The target is the chaperone NapD from Simiduia.

Target sequence: MATSRIEPAHHIASLVIQFKAEHRTALHHFIDNFTGAEIGVEENSKMVILITSESQQTIVDFIDQVQLRTGVLSANLVYHFSEAETSTQGAQHETA

Starting binder, a 64-residue minibinder: SFLLIATLKRHRAMAAKGGERFRGDVRELSRIIRRFENGEASEDELIYAAARLAPPYAYVKRNQ

Here is the predicted structure of the unmutated complex.
């Protein structure tokens, strides 16, 4: 039964965002409303963002969107772990 | 700051419970914490270490 029971959060990423202090509140609001993203630590006008998702595209989307925001000086991917994509539909079953 | 150090110490404690697989992380976290406490590392180094050295839930969630 290849059903809905798929293991979630197969991608984990962290980024460091450098930002201008006067845009901090707007940036916090953006991140707080981005599903799968959370602010870890923040100091010295830098923040660590942790992203967990079932899709690598979510990580890409976050980076693309946050880099376009006013006041974001840089957004650097620092850590990326992915469970083999084989834990999504049937990929583990492909043994040939 | 104290929050960054506390965070890294928490990461180290979690990594230590992960056994051999995380031994390198434990060692590197210990080195960075020691360097900061000795005035030899900046807060930026701590921030990047917190991002680089396996976030806490990665030690637990990878094989859930």
């Amino acid at each position: 039964m290849a059903t809905s029971r798929i293991e979630p959060a197969h991608h984990i990423a962290s980024l460091v965002i450098q930002f201008k202090a006067e845009h901090r509140t707007a940036l916090h609001h953006f991140i707080d409303n981005f599903t799968g993203a959370e602010i870890g630590v923040e100091e010295n006008s830098k923040m660590v963002i942790l992203i967990t998702s079932e899709s690598q595209q979510t990580i890409v989307d976050f980076i693309d969107q946050v880099q376009l925001r006013t006041g974001v000086l840089s957004a650097n991917l620092v850590y990326h772990f992915s469970e083999a994509e084989t834990s999504t539909q049937g990929a583990q079953h492909e043994t040939a | 700051s104290f929050l960054l150090i506390a965070t890294l110490k928490r990461h180290r404690a979690m990594a230590a419970k992960g056994g051999e697989r995380f031994r390198g992380d434990v060692r590197e976290l210990s080195r960075i914490i020691r360097r900061f406490e000795n005035g030899e590392a900046s807060e930026d180094e701590l921030i990047y270490a917190a991002a680089r050295l396996a976030p806490p839930y990665a030690y637990v969630k990878r094989n859930q």

All structures and binding outcomes described here are computational predictions, and none has been tested by experiment.

## Variant 1: P56L

Compared with the starting design, P56L is computed to be positive for binding. Position 56, in the binder's third helix, makes no consistent target contact as either proline or leucine, but the binder settles differently. Its P55 gains contact with target A13 and S14, and its R62 with target H10, while its S1 loses a hydrogen bond to target E43. Replacing the second of two consecutive prolines may relax the backbone and let P55 seat more fully. This variant becomes the working design.

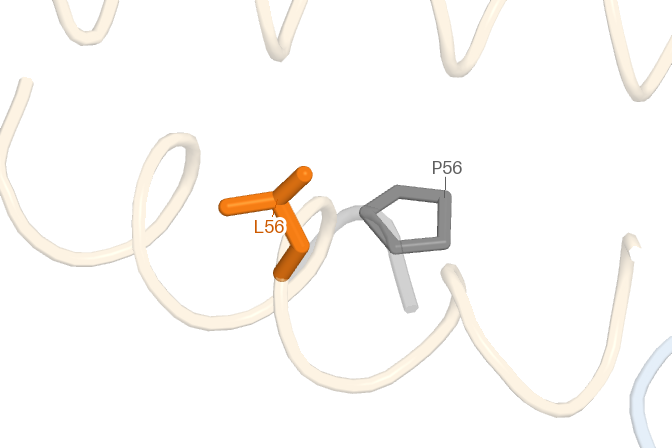
P56L with the old binder laid onto the new pose, the old side chain gray and the new one orange; target residues, blue in close-ups, are too distant to be drawn here. The close-ups each come from a single predicted structure, whose polar contacts are dashed; the description keeps to bonds found in a majority of the models.

## Variant 2: P55F

The predicted effect of P55F on binding is negative. Binder P55, in the third helix, rests against target I12, A13, S14, L50 and Y79, whereas the phenylalanine variant cannot be placed reliably on the target. The aromatic ring is probably too large for this largely nonpolar site. Proline stays.

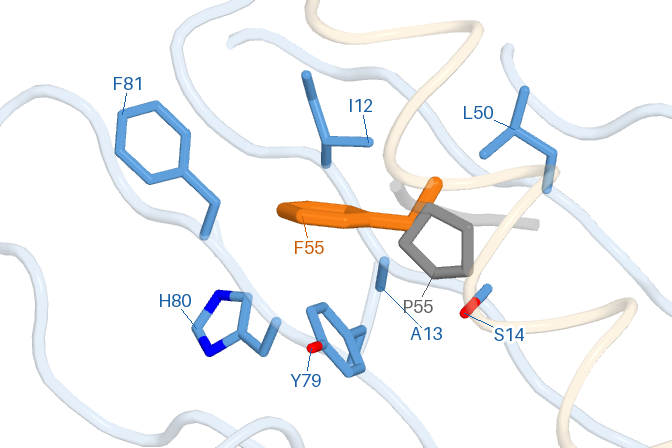
P55F with target residues including I12, A13, S14, L50 and Y79.

## Variant 3: A51M

With A51M in place, the binder is predicted to underperform the working design by a wide margin. A51, also in the third helix, lies against target V48 and V78 and forms a backbone hydrogen bond with target S14. Methionine leaves the binding arrangement uncertain. The helix likely approaches the target's strands too closely here to admit a long side chain, and alanine is retained.

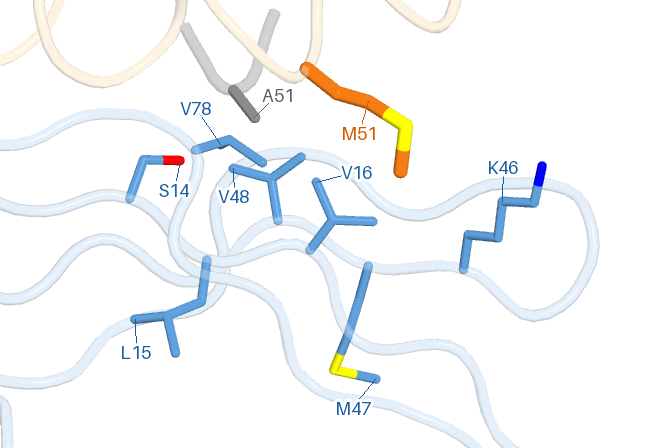
A51M with target residues including S14, V16, V48 and V78.

## Variant 4: D44N

Relative to the working design, D44N leaves the modelled association about the same. D44, early in the third helix, lies against target K46 and forms a salt bridge with it. Uncharged asparagine only grazes the lysine, and binder I47 loses contact with target E43. The salt bridge appears dispensable, perhaps because water competes for both charges. The swap is not adopted.

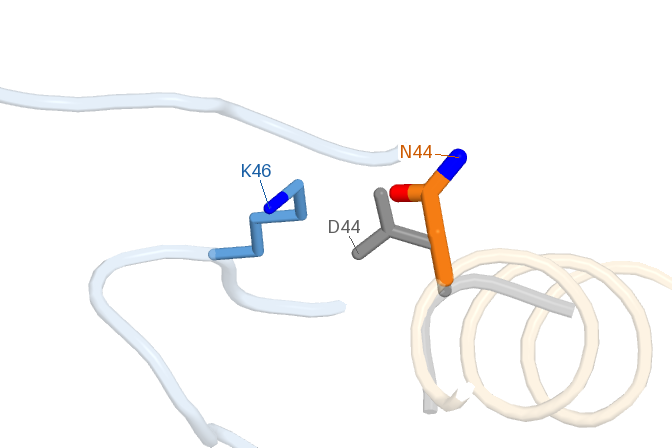
D44N with target K46.

## Variant 5: P55V

P55V gives a binder predicted to be on par with the working design. Valine keeps proline's contacts with target I12, A13, S14 and Y79 but not L50. Elsewhere, packing is lost between binder D44 and target K46 and between binder I47 and target E43. Taken with P55F, this suggests that the site needs a compact nonpolar residue more than the proline ring itself. The working design keeps P55.

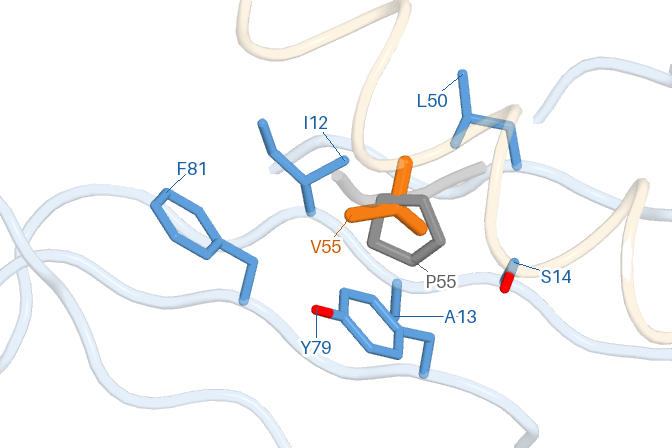
P55V with target residues including I12, A13, S14, L50 and Y79.

## Variant 6: R52N

The R52N swap compromises predicted affinity. Both arginine and asparagine at this third-helix position merely brush target S14, V78 and Y79. The binder shifts, however, so that its P55 loses target A13 and S14 and its I47 loses target E43. Arginine may support the seating of the helix indirectly, since it favors helical structure more than asparagine does. R52 stays.

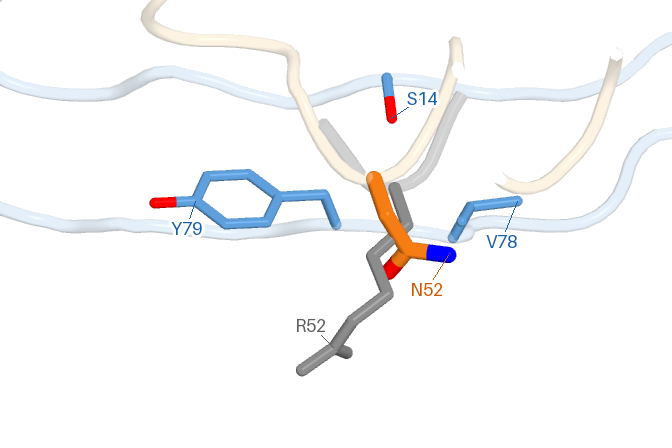
R52N with target S14, V78 and Y79.

## Variant 7: Y48R

Against the working design, Y48R is computed to be strongly negative for binding. The ring of Y48, in the third helix, covers target V16 and V78, and no dependable placement emerges with arginine. A flexible, charged side chain is presumably a poor cover for two valines, which offer nothing to offset its charge. The swap is discarded.

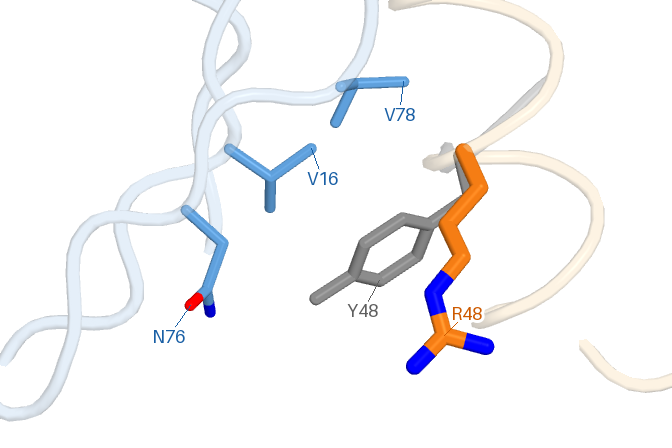
Y48R with target V16, N76 and V78.

## Variant 8: R21V

The modelled effect of R21V on binding is neutral. R21 lies in a binder loop and only skims target F81, G90 and A91. Valine has no lasting target contact, and binder T7 loses its contact with target V41. These peripheral interactions seem to contribute little, and the working design is unchanged.

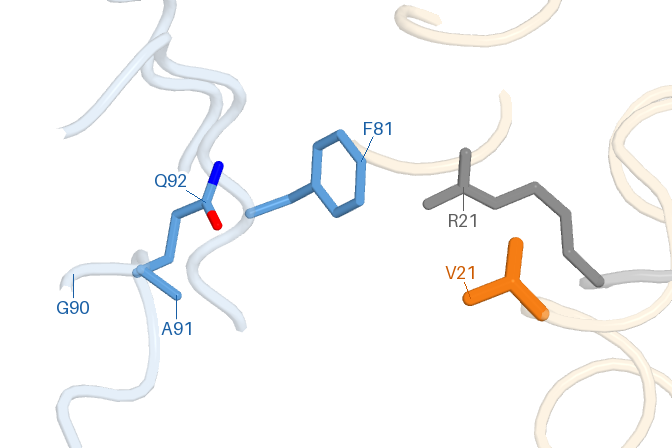
R21V with target F81, G90, A91 and Q92.

## Variant 9: Y59Q

With Y59Q in place, the binder is predicted to fall short of the working design. Y59, late in the third helix, lies against target F81 and E83, while glutamine keeps only the F81 contact. The broad tyrosine ring probably suits the neighboring phenylalanine better and spans the two residues more readily. Tyrosine is retained.

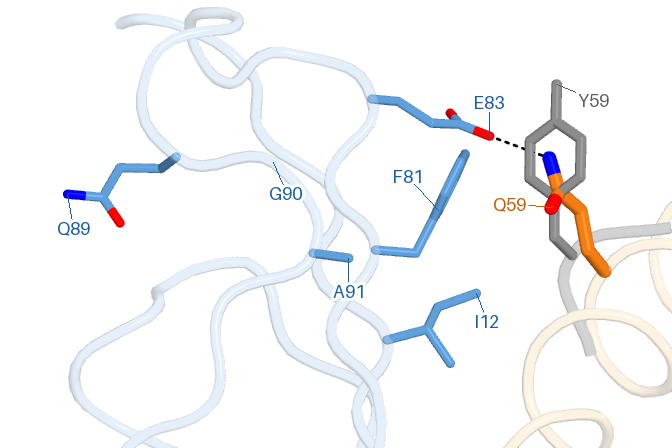
Y59Q with target residues including I12, F81 and E83.

## Variant 10: L3F

Relative to the working design, L3F strengthens the predicted association. Neither leucine nor phenylalanine at this first-helix position contacts the target consistently, so the contacts do not explain the gain. Better packing within the binder is one possibility. The swap is carried forward, and the working design is now P56L+L3F.

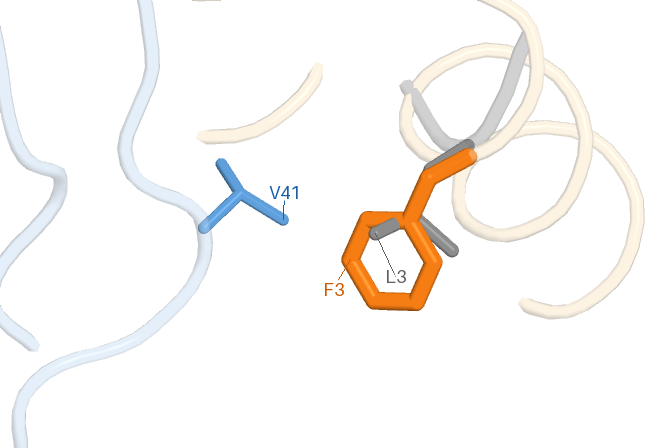
L3F with target V41.

## Variant 11: A13D

A13D yields a binder expected to bind about as well as the working design. Binder position 13, in the first helix, stays off the interface with either residue. Binder Y59 gains a hydrogen bond to target E83, and binder D44 loses its packing against target K46, without a clear net effect. Alanine stays.

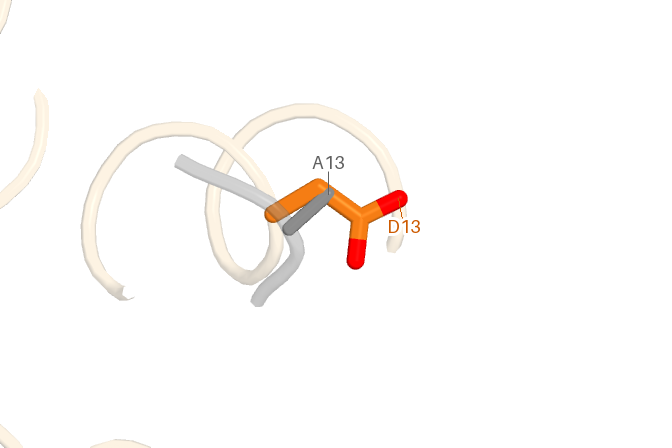
A13D, with no target residue near enough to be drawn.

## Variant 12: L53Y

The L53Y swap boosts predicted affinity substantially. Although position 53 is in the third helix, neither side chain holds a contact with the target. Elsewhere, binder L4 gains contact with target E43 and binder Y59 hydrogen-bonds to target E83, while binder L56 loses a contact with target Y79. That hydrogen bond also appears with the neutral A13D, so it is unlikely to explain the gain alone. Tyrosine may instead adjust how the binder's helices fit together. The working design becomes P56L+L3F+L53Y.

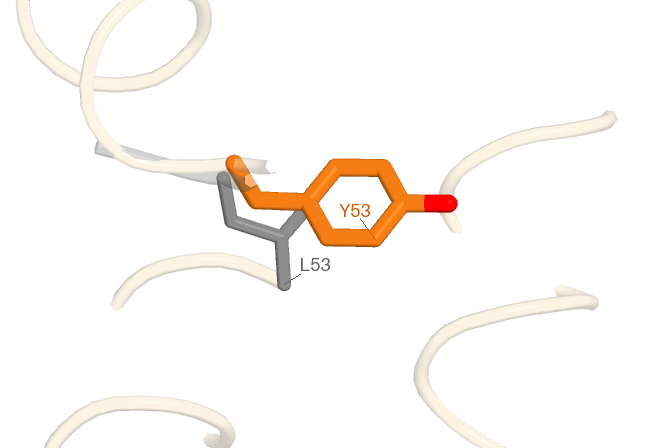
L53Y, with no target residue within drawing range.

## Variant 13: H11Y

Compared with the working design, H11Y is computed to be flat for binding. Neither ring at this first-helix position engages the target persistently, and the larger one brings no evident benefit. Histidine is kept.

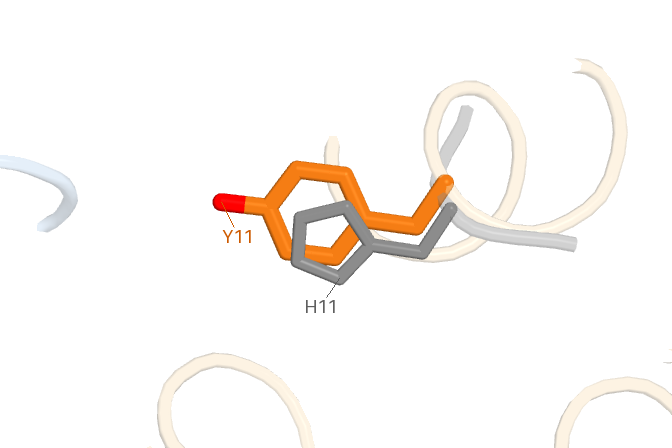
H11Y, with no target residue close enough to show.

## Variant 14: Y48W

The predicted effect of Y48W on binding is neutral. Tryptophan covers target V16 and V78 as tyrosine does and also reaches target N76. Together with Y48R, this suggests that an aromatic face over the valines is what matters, and that extra reach adds little. Y48 stays.

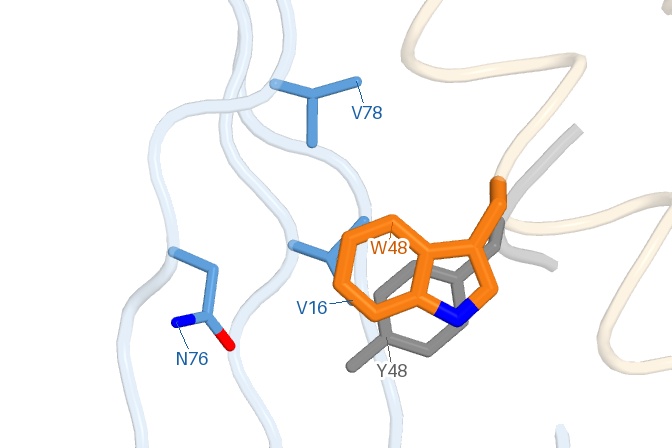
Y48W with target V16, N76 and V78.

## Variant 15: G24D

With G24D in place, the binder matches the working design in predicted binding. Position 24, in the second helix, has no regular target contact before or after the swap, which probably explains why an added charge is tolerated. The swap is not carried forward.

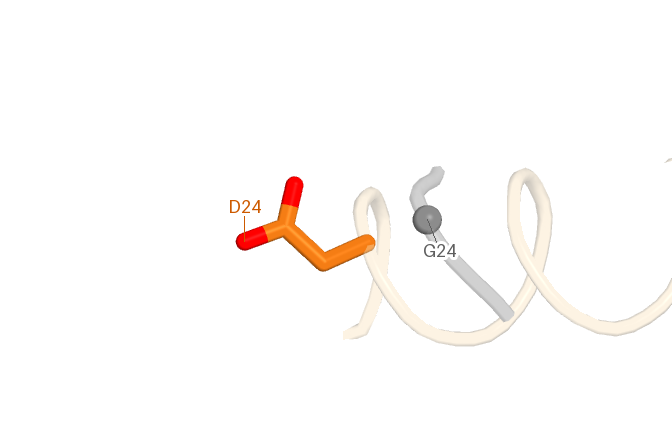
G24D, with no target residue near enough to appear.

## Variant 16: A6S

Relative to the working design, A6S does not appreciably alter the computed association. Both small residues at this first-helix position remain out of sustained contact with the target, and the added hydroxyl finds no stable partner there. Alanine is retained.

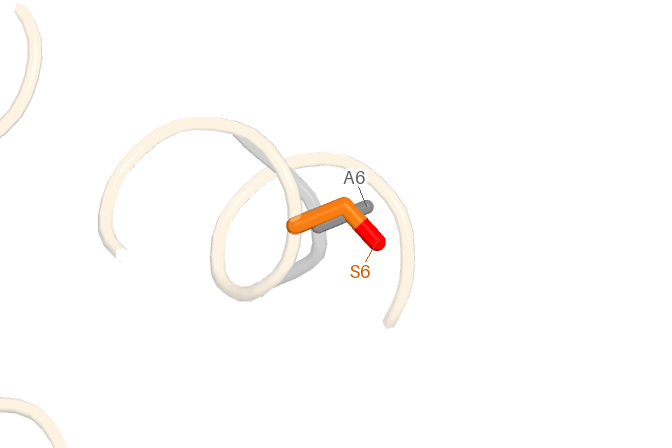
A6S, with no target residue close enough to be drawn.

## Variant 17: R34D

R34D produces a binder predicted to be level with the working design. The swap reverses a charge in the second helix, but neither residue maintains a target contact, so the interface appears insensitive to it. R34 stays.

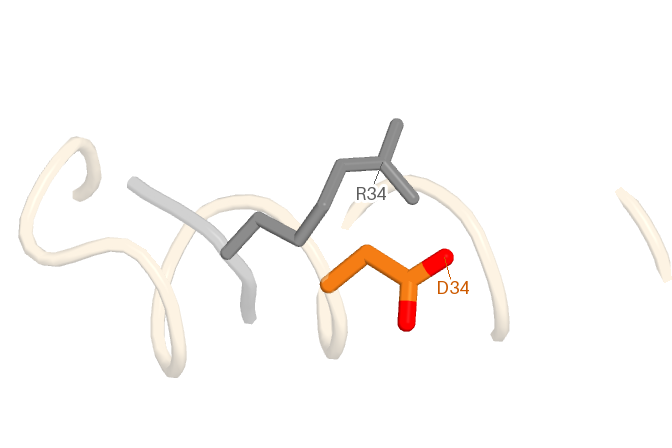
R34D, with no target residue near enough to show.

## Overall best design

The best design is P56L+L3F+L53Y. It is predicted to bind far better than the starting design, and its interface is modelled with confidence.

Final sequence: SFFLIATLKRHRAMAAKGGERFRGDVRELSRIIRRFENGEASEDELIYAAARYAPLYAYVKRNQ

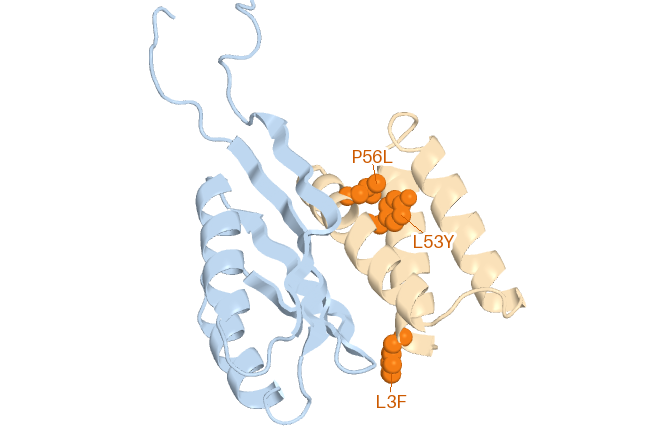
The whole final complex, with the target pale blue, the binder pale orange and the side chains that differ from the start as orange spheres.

## What the predictions favor

The predictions favor a helix laid across the target's strands, with side chains sized to each site. Binder position 51 should stay small, as alanine is, to fit against target V48 and V78 and keep its backbone hydrogen bond with target S14. Position 55 suits a compact nonpolar residue, proline or valine, against target I12, A13, S14 and Y79. Position 48 suits an aromatic ring, tyrosine or tryptophan, over target V16 and V78. Tyrosine is preferred to glutamine at 59, beside target F81 and E83, and arginine to asparagine at 52, beside target Y79.

Binder L4 and T7 on target V41, I47 on target V16, E43 and K46, and A58 on target I12 extend the modelled interface, although no swap tests them. The salt bridge from binder D44 to target K46 seems optional. Binder R21 pairs with target E83 in the final model, but its replacement in an earlier design is neutral.

All three retained swaps, L56, F3 and Y53, enter without a consistent target contact of their own, so positions that may shape the binder's fold or seating deserve attention, even though most such swaps here are neutral. The predictions argue against bulk at 51 or 55, a charged arginine in place of the ring at 48, and shorter polar replacements at 52 or 59.